Minibinder mutations against a Phycisphaerales Nudix hydrolase domain-containing protein

Target sequence: MPKAAPKDIEFIARGLATNRSRLLVCRNRKHGYCYLPGGHIDPGERAAEALAREFLEETGLTIAVGPFLLASENIFAQRNKPKHEFTALFHVEHADGPWPDPVPSLEDKLAFEWIELAALPESGLLPPTTLAWLMAGGPDQPTNSHEATWISDRQND

Starting binder, 67 residues: MTEAERKFVRTAARQMLTYYEGIDKSEITEEQLEKAAEKLAKKPHIRRAIEVYRKNGGRFLARFFER

Co-folded model of the target and the binder:
Amino acid sequence: MPKAAPKDIEFIARGLATNRSRLLVCRNRKHGYCYLPGGHIDPGERAAEALAREFLEETGLTIAVGPFLLASENIFAQRNKPKHEFTALFHVEHADGPWPDPVPSLEDKLAFEWIELAALPESGLLPPTTLAWLMAGGPDQPTNSHEATWISDRQND
Amino acid sequence: MTEAERKFVRTAARQMLTYYEGIDKSEITEEQLEKAAEKLAKKPHIRRAIEVYRKNGGRFLARFFER
């Protein structure tokens, strides 16, 4: 950890959406990295509300937010700025029938993509804690595994 | 590790070097990547992911993802 600690802990809600052995990711068009859809939880907002709001804002789609799946903690530096993030991951379903393919984007900077689960190990999905959790079986992991529902990582440990 | 497992760890390490540490993709040396991958491979969540993936024959087999 640098001398300066993060000034804030950021709380984020993200969604796990699947469709016929594919996983929905959000891809940054400029830099090419990908992550699960979602965003920051506003003060006073429930995590599930934030997730639905972010999804609607980014895609125009209404989701049903399902069960909680994973809490993850990531402590890292991003371009020398210290960061401390807590992410709550939920299962999500499209509320209005089958998922469209592709999922539309209302944000010029972002694309939404269905990636094959078989390609997940090579996807570079951020953060590595989430990717590792998915590779370990995601929601199908036994709940008595200590990392099935909770992963905490500090980058330089 | 198998080639697939090695690709997983190296891909994740490259993303950490570029996205978190801000190193330009074209400037990552093989030494930097190998060092980052070795460190990442030792983390408990990464070791568990490799172990489970290996036990599943290098396949991603999850009932939840087939819904």
């Amino acid at each position: 950890m640098p001398k300066a600690a993060p000034k804030d802990i950021e709380f984020i809600a993200r969604g796990l959406a699947t469709n016929r052995s594919r996983l929905l990711v959000c891809r940054n068009r400029k830099h090419g990295y990908c992550y699960l859809p979602g965003g920051h939880i506003d003060p006073g907002e429930r995590a599930a509300e934030a997730l639905a709001r972010e999804f609607l804002e980014e895609t125009g789609l209404t989701i049903a937010v399902g069960p909680f799946l994973l809490a993850s903690e990531n402590i890292f530096a991003q371009r020398n700025k210290p960061k401390h993030e807590f992410t709550a991951l939920f299962h999500v379903e499209h509320a209005d029938g089958p998922w469209p393919d592709p999922v539309p984007s209302l944000e010029d900077k972002l694309a939404f993509e269905w990636i094959e689960l078989a390609a997940l190990p090579e996807s570079g999905l951020l953060p590595p804690t989430t990717l590792a959790w998915l590779m370990a079986g995601g929601p199908d992991q036994p709940t008595n595994s200590h990392e099935a529902t909770w992963i905490s990582d500090r980058q330089n440990d | 590790m198998t080639e697939a497992e090695r690709k997983f760890v190296r891909t994740a390490a490259r993303q950490m070097l570029t996205y978190y540490e801000g190193i330009d993709k074209s400037e990552i040396t093989e030494e930097q990547l190998e060092k980052a991958a070795e460190k990442l491979a030792k983390k408990p969540h990464i070791r568990r992911a490799i172990e489970v993936y290996r036990k599943n024959g290098g396949r991603f087999l999850a009932r939840f993802f087939e819904r």

The site centred on a largely hydrophobic target surface running from L117 to A136, with Y33 and F76 to one side and the polar D140 and D153 at its margins. The binder covered it with helix 1, helix 3 and a C-terminal loop. All structures and binding effects were computational predictions, not experimental measurements. Below, mutated residues are the binder's, and the partners they contact are the target's.

Trial 1 made Y20F/F60W/R63K. Y20 had touched F76, R79 and Q155, F60 had lain against L117, L120, L134 and M135, and R63 had hydrogen-bonded to D140 through its backbone. The variant was predicted to associate about as readily as the starting design, which remained the running best. F20 kept F76 and R79, W60 settled on P121 and M135, and K63 only grazed D140. Preserving each side chain's character probably made the swaps tolerable.

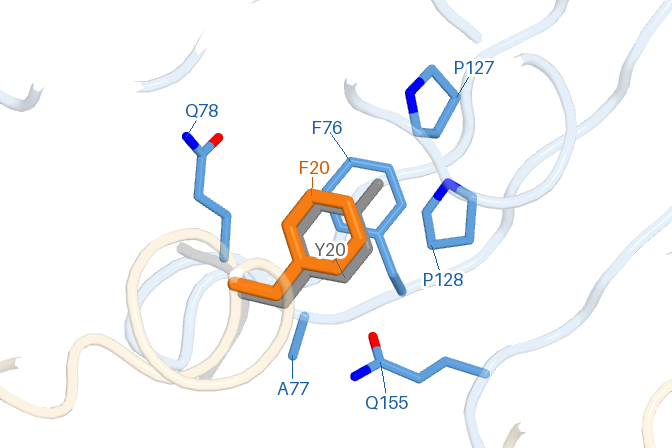
Y20F near target F76 and Q155, with the old side chain gray, the new one orange and target residues blue. Here and below, any dashes link polar atoms that lie close in one sampled model; the discussion ignores those that don't recur across predictions.

Trial 2 made Y19R/F60G/F65L. Y19 had rested on Y33 and L126, F60 on the patch around L117 and M135, and F65 on target T18, L117 and P139. I read the prediction as a loss for binding. R19 kept its partners, but G60 left its patch bare and L65 lost P139 and a backbone hydrogen bond to S21. Stripping away hydrophobic surface was the likely cost.

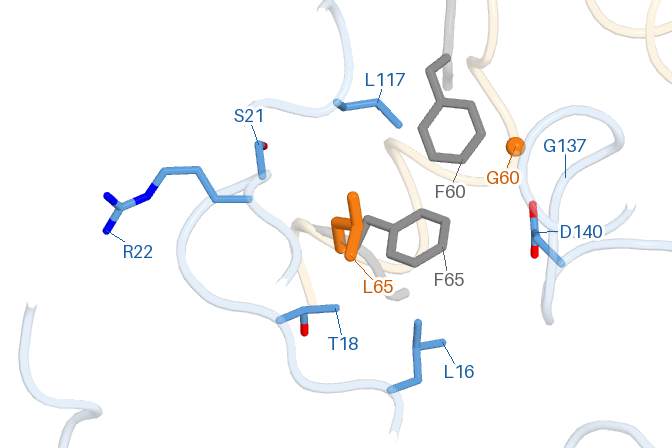
F65L and F60G near target T18, S21 and L117.

Trial 3 made M16Q/T18D/K43R. M16 had touched P128 and Q155, binder T18 had no steady partner, and K43 had formed a salt bridge with D153 and a hydrogen bond to the R154 backbone. This binder was modelled as binding far more loosely. D18 gained a hydrogen bond to Y33, but Q16 left P128, and R43 kept the salt bridge without the R154 bond. Binder R48 also lost its hydrogen bonds, so the damage may have been distributed.

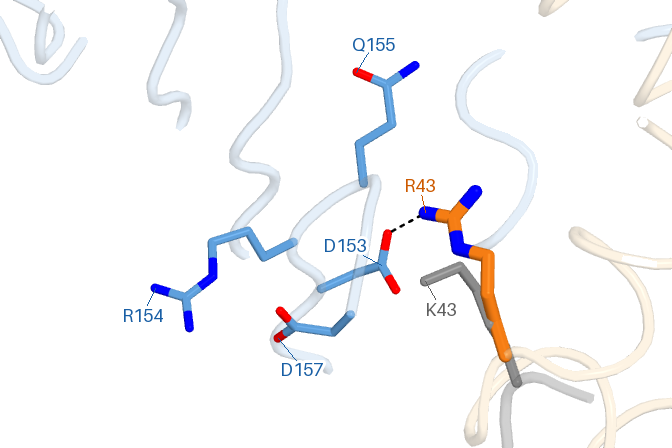
K43R near target D153, R154 and Q155.

Trial 4 made Q15H/K43L/P44Q. Q15 had lain on G124 and L126, K43 had paired with D153, and P44 had only brushed E147. Predicted binding was greatly diminished. The binder found no reliable placement, leaving no new contacts to interpret. Leucine could not supply the lysine's charge, a plausible but unproven cause.

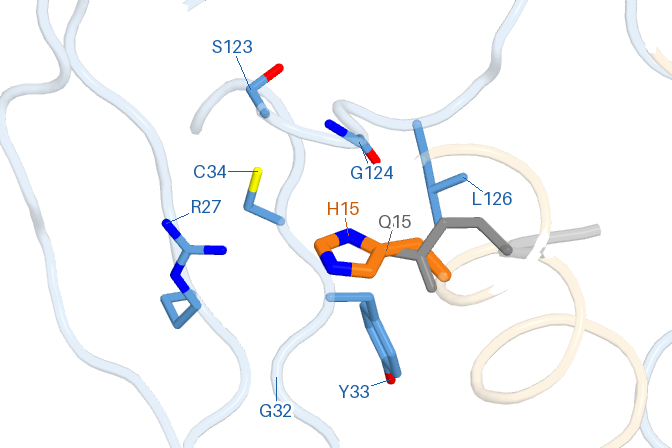
Q15H near target Y33, G124 and L126.

Trial 5 made Q15M/Y19K/H45Y. Q15 had touched G124 and L126, Y19 had touched Y33 and L126, and H45 had sat among T129, A132, I151 and D153. Computed affinity improved, and the variant became the running best. M15 added Y33, K19 added Q78, and Y45 reached P128 and hydrogen-bonded to D153. Methionine suited the greasy L126 surface, and tyrosine could serve both nonpolar and polar neighbours, though no mutation could be credited alone.

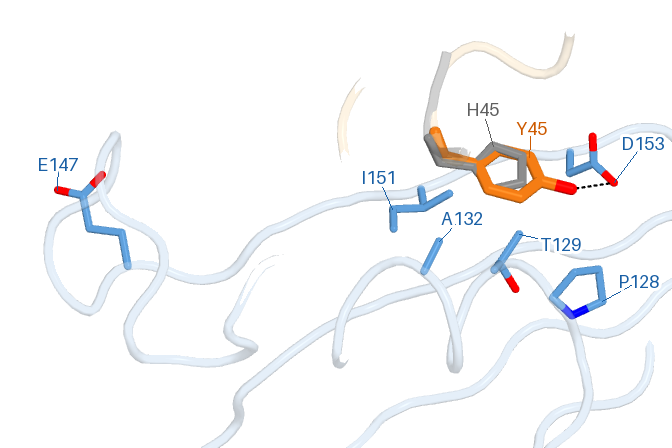
H45Y among target P128, T129, A132, I151 and D153.

Trial 6 made K43S/F60A/L61E. K43 had held D153 and the nearby backbone, F60 had covered L117, L120 and M135, and L61 had been marginal. The variant was expected to associate less readily than the running best. S43 lost the salt bridge, A60 retained only M135, and binder Y45 lost its bond to D153. The shorter side chains at 43 and 60 probably could not reach their former partners.

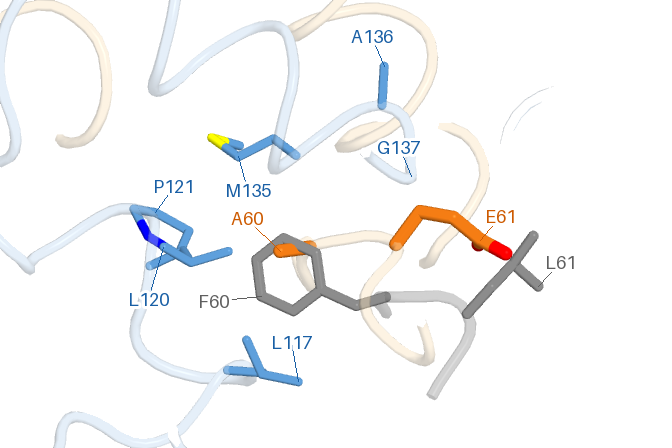
F60A and L61E near target L117, L120 and M135, with the old binder laid onto the new pose.

Trial 7 made F8V/T18Y/I46F. F8 had contacted P121, L131 and M135, binder T18 had touched H31, and I46 had skimmed P128 and A132. As I see it, the predicted effect on binding was negligible, and the running best stayed. V8 gave up L131 while F46 picked it up, along with P128 and A132, and Y18 remained on H31. Gains and losses may have cancelled.

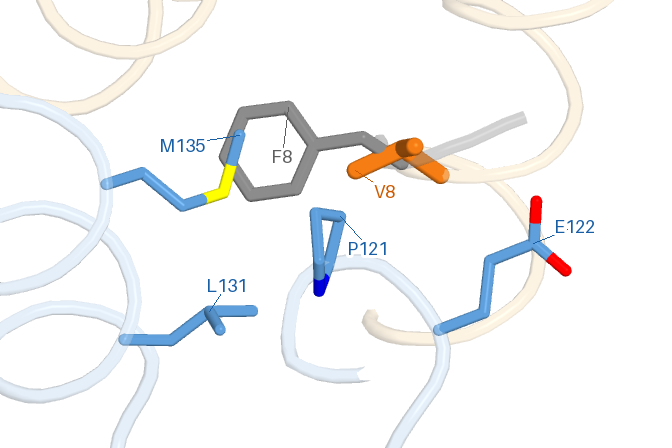
F8V near target P121, L131 and M135.

Trial 8 made F8V/Y20E/L61A. F8 had covered P121, L131 and M135, Y20 had leaned on F76 with a backbone bond to R79, and L61 had grazed G137 and D140. This binder was predicted to bind more tightly and became the running best. V8 kept P121 and M135, A61 had no steady partner, and E20 traded F76 for a hydrogen bond to Q155. Binder K19 and I23 gained backbone bonds to Q78 and H31, although K7 lost its salt bridge to E122. Better seating of the end of helix 1 may have been responsible.

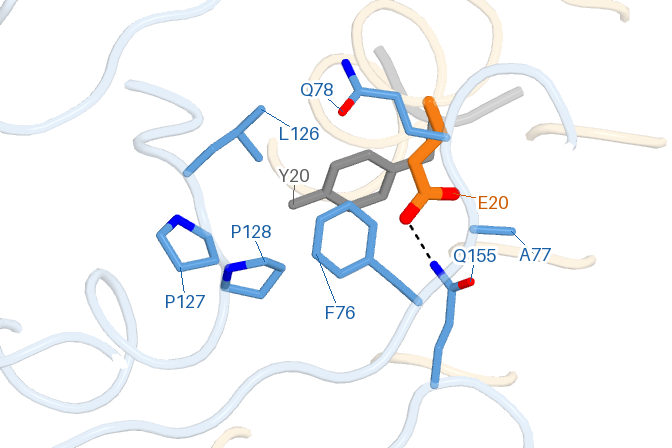
Y20E near target F76, Q78 and Q155.

Trial 9 made M16A/F64R/E66L. M16 had only skirted L126, P128 and Q155, F64 had rested on P139 with a backbone bond to D140, and E66 had no steady partner. Modelled binding was essentially unaffected, so nothing was carried forward. A16 and L66 made only glancing contacts, and R64 lost P139 and the D140 bond. The contacts did not explain why this cost so little.

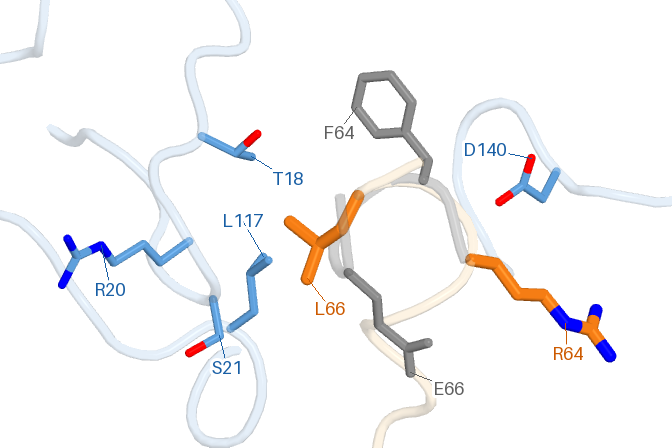
F64R and E66L near target T18, S21 and D140, with the old binder laid onto the new pose.

Trial 10 made E21S/F64E/F65H. E21 had brushed R79, F64 had engaged P139 and D140, and F65 had lain on target T18 and L117. Computed affinity declined sharply. S21 of the binder stayed marginal, while E64 and H65 had no steady contacts. Since arginine at 64 had been tolerated, the likelier problems were an acid near D140 or the loss of both phenyl rings together.

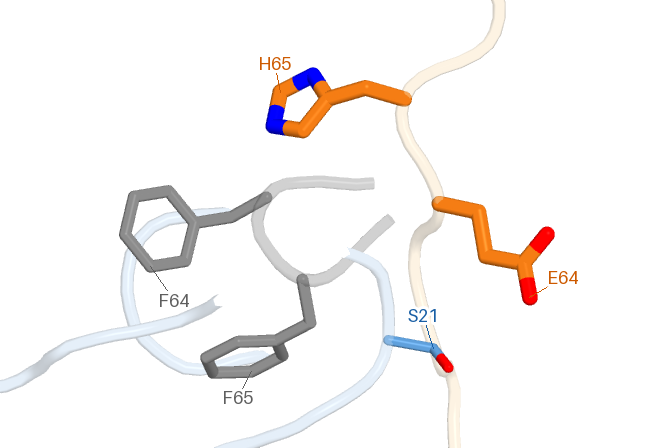
F64E and F65H near target S21, with the old binder laid onto the new pose.

Trial 11 made V8F/E20Y/F60Y. V8 had touched P121 and M135, E20 had bonded to R79 and Q155, and F60 had spanned L117, L120, P121, L134 and M135. The variant was predicted to associate less readily. F8 and Y20 regained L131 and F76, but the bonds to Q155, Q78 and H31 vanished, and Y60 kept only L117 and M135. Either the reversions or a hydroxyl in the nonpolar patch could have been responsible.

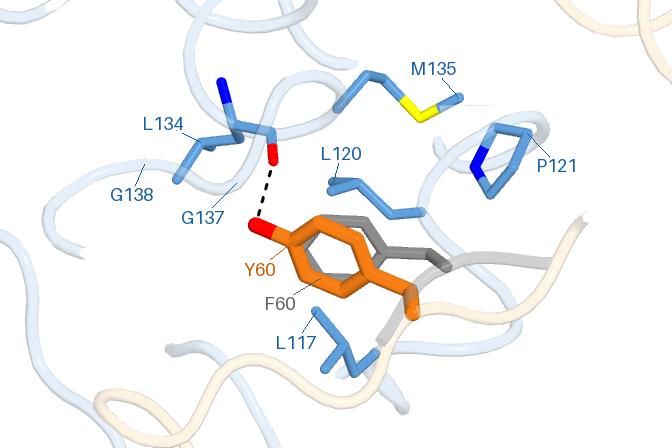
F60Y near target L117, L120, L134 and M135.

Trial 12 made I23M/A49I/A62K. I23 had bonded to H31 through its backbone, A49 had sat against A132 and M135, and A62 had grazed G137 and D140. I took the prediction as a large loss for binding. M23 and I49 kept the same partners and K62 made only glancing contact, while binder F60 lost L134 and R63 its D140 bond. A branched side chain at 49 may have propped helix 3 away from the target.

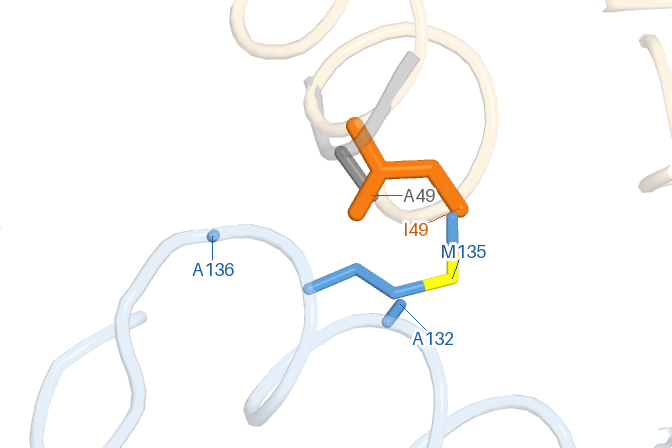
A49I against target A132, M135 and A136.

Trial 13 made L40F/Y53W/E66L. L40 had rested on P128, Y53 on P121 and M135, and E66 on nothing steady. This binder was modelled as binding much more loosely. F40 and W53 gained no partners, L66 stayed free, and bonds to Q78, H31 and N156 disappeared. E66L had appeared in a neutral trial, so crowding by the larger rings seemed more likely.

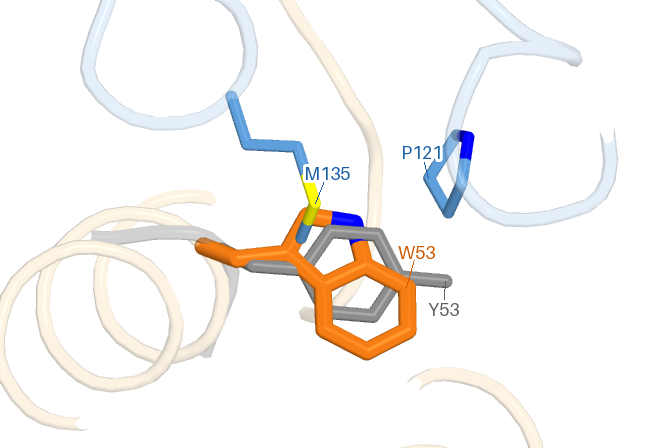
Y53W against target P121 and M135.

Trial 14 made Y45W/A49I/R67Q. Y45 had lain between P128 and D153, A49 against A132 and M135, and R67 had no steady partner. Expected binding was strongly diminished. W45 and I49 kept their predecessors' contacts and Q67 stayed free, but binder R48 lost its bond to Q141 and F60 lost L117. This again suggested limited room beneath helix 3, although A49I was never tested alone.

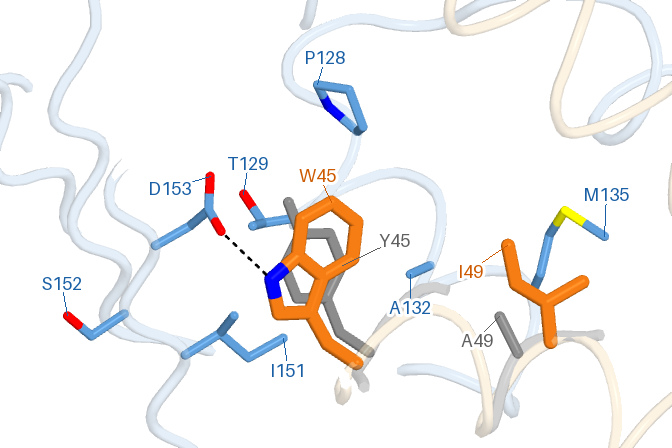
Y45W and A49I near target P128, A132, M135 and D153.

Trial 15 made K19R/K39Q/L40F. K19 had lain on Y33 and L126 with a backbone bond to Q78, K39 had bonded to N156, and L40 had touched P128. Computed affinity fell far below the running best. R19 added F76 but lost the Q78 bond, Q39 let go of N156, and F40 stayed on P128. The lost hydrogen bonds, or extra bulk at 40 as in trial 13, could account for the drop.

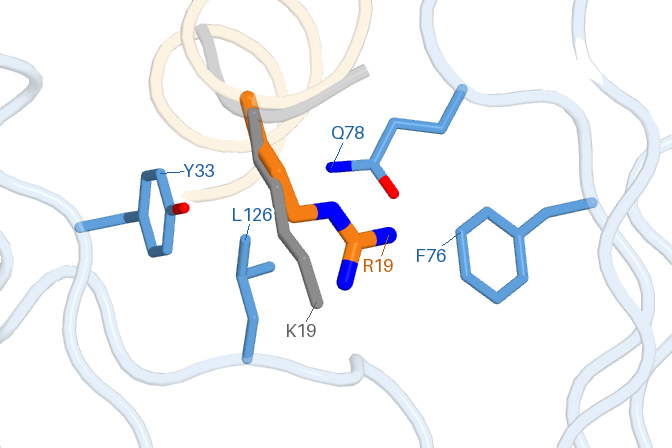
K19R near target Y33, F76, Q78 and L126.

Trial 16 made K19V/L40D/E66K. K19 had contacted Y33, L126 and Q78, L40 had covered P128, and E66 had no steady partner. The variant was predicted to associate far less readily. V19 lost L126 despite gaining a backbone bond to R79, D40 left P128, and K66 stayed free. Valine was probably too short, and aspartate a poor match for a proline ring.

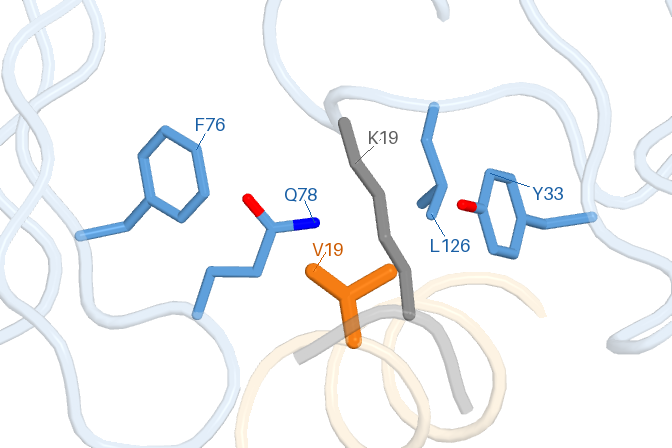
K19V near target Y33, Q78 and L126.

Trial 17 made E20D/E21D/F65Y. E20 had bonded to R79 and Q155, E21 had brushed R79, and F65 had touched target T18 and L117. To my reading, predicted binding hardly moved, and the running best stood. D20 kept R79 and exchanged Q155 for F76, D21 remained marginal, and Y65 moved to H91. The binder's bonds to Q155 and H31 were both lost, suggesting that neither was essential.

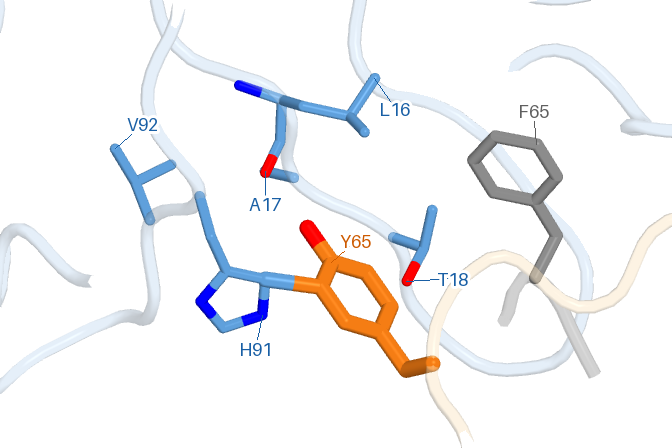
F65Y near target L16, T18 and H91, with the old binder laid onto the new pose.

Trial 18 made K43E/A62G/F65Y. K43 had held D153 and the R154 and Q155 backbone, A62 had skimmed G137 and D140, and F65 had lain on target T18 and L117. This binder was computed to bind far more loosely. The pose shifted, E43 had no steady partner, G62 stayed marginal, and Y65 touched S21 and L117. With F65Y tolerated before, repulsion between E43 and D153 was the likeliest cause.

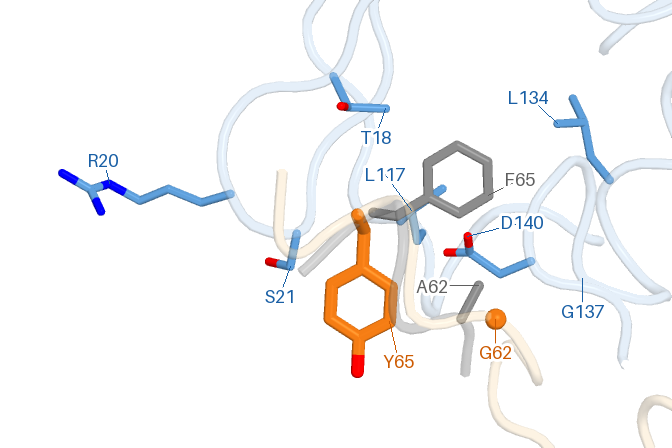
F65Y and A62G near target S21, L117 and D140.

Trial 19 made M15N/T18Y/F64I. M15 had covered Y33, G124 and L126, binder T18 had grazed H31 and Y33, and F64 had engaged P139 and D140. Predicted binding was greatly reduced. N15 and Y18 gained hydrogen bonds to G124 and H31, and I64 added H91, while binder E20 and I23 lost their bonds to Q155 and H31. The contacts explained this poorly, though asparagine may have been too polar for the L126 surface.

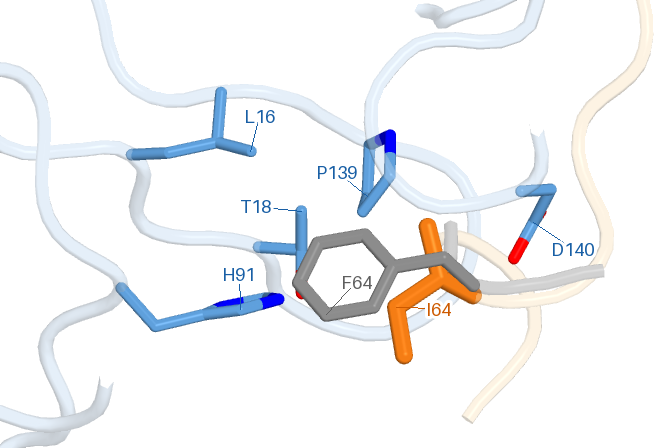
F64I near target H91, P139 and D140.

The overall best came from trial 8 and carried F8V/Q15M/Y19K/Y20E/H45Y/L61A. It was predicted to bind far better than the start, with a confidently modelled interface.

Final binder: MTEAERKVVRTAARMMLTKEEGIDKSEITEEQLEKAAEKLAKKPYIRRAIEVYRKNGGRFAARFFER

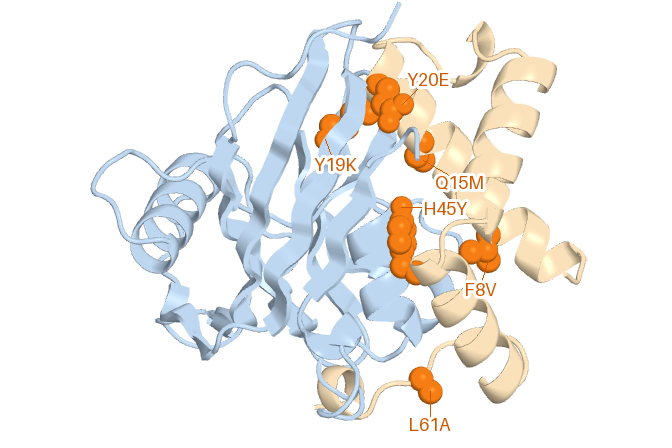
The whole final complex, with the target pale blue, the binder pale orange and the side chains that differ from the start as orange spheres.

Because mutations always came in groups, preferences at single positions remained inferences. The predictions favored hydrophobic cover for the target's central surface, with methionine at binder position 15 over Y33 and L126, leucine at 40 on P128, and phenylalanine at 60 across L117 to M135. They favored lysine at 43 and tyrosine at 45 around target D153, and lysine at 19 along Y33 and L126. Valine sufficed at 8, either acid served at 20, and an aromatic at 65 suited the C-terminal loop.

The predictions disfavored replacing binder K43, shrinking F60, placing acids at 40 or 64, and enlarging L40, Y45, A49 or Y53. Bulkier residues there reached no new partners, and the target appeared to prefer a close fit that kept the surrounding polar contacts in reach.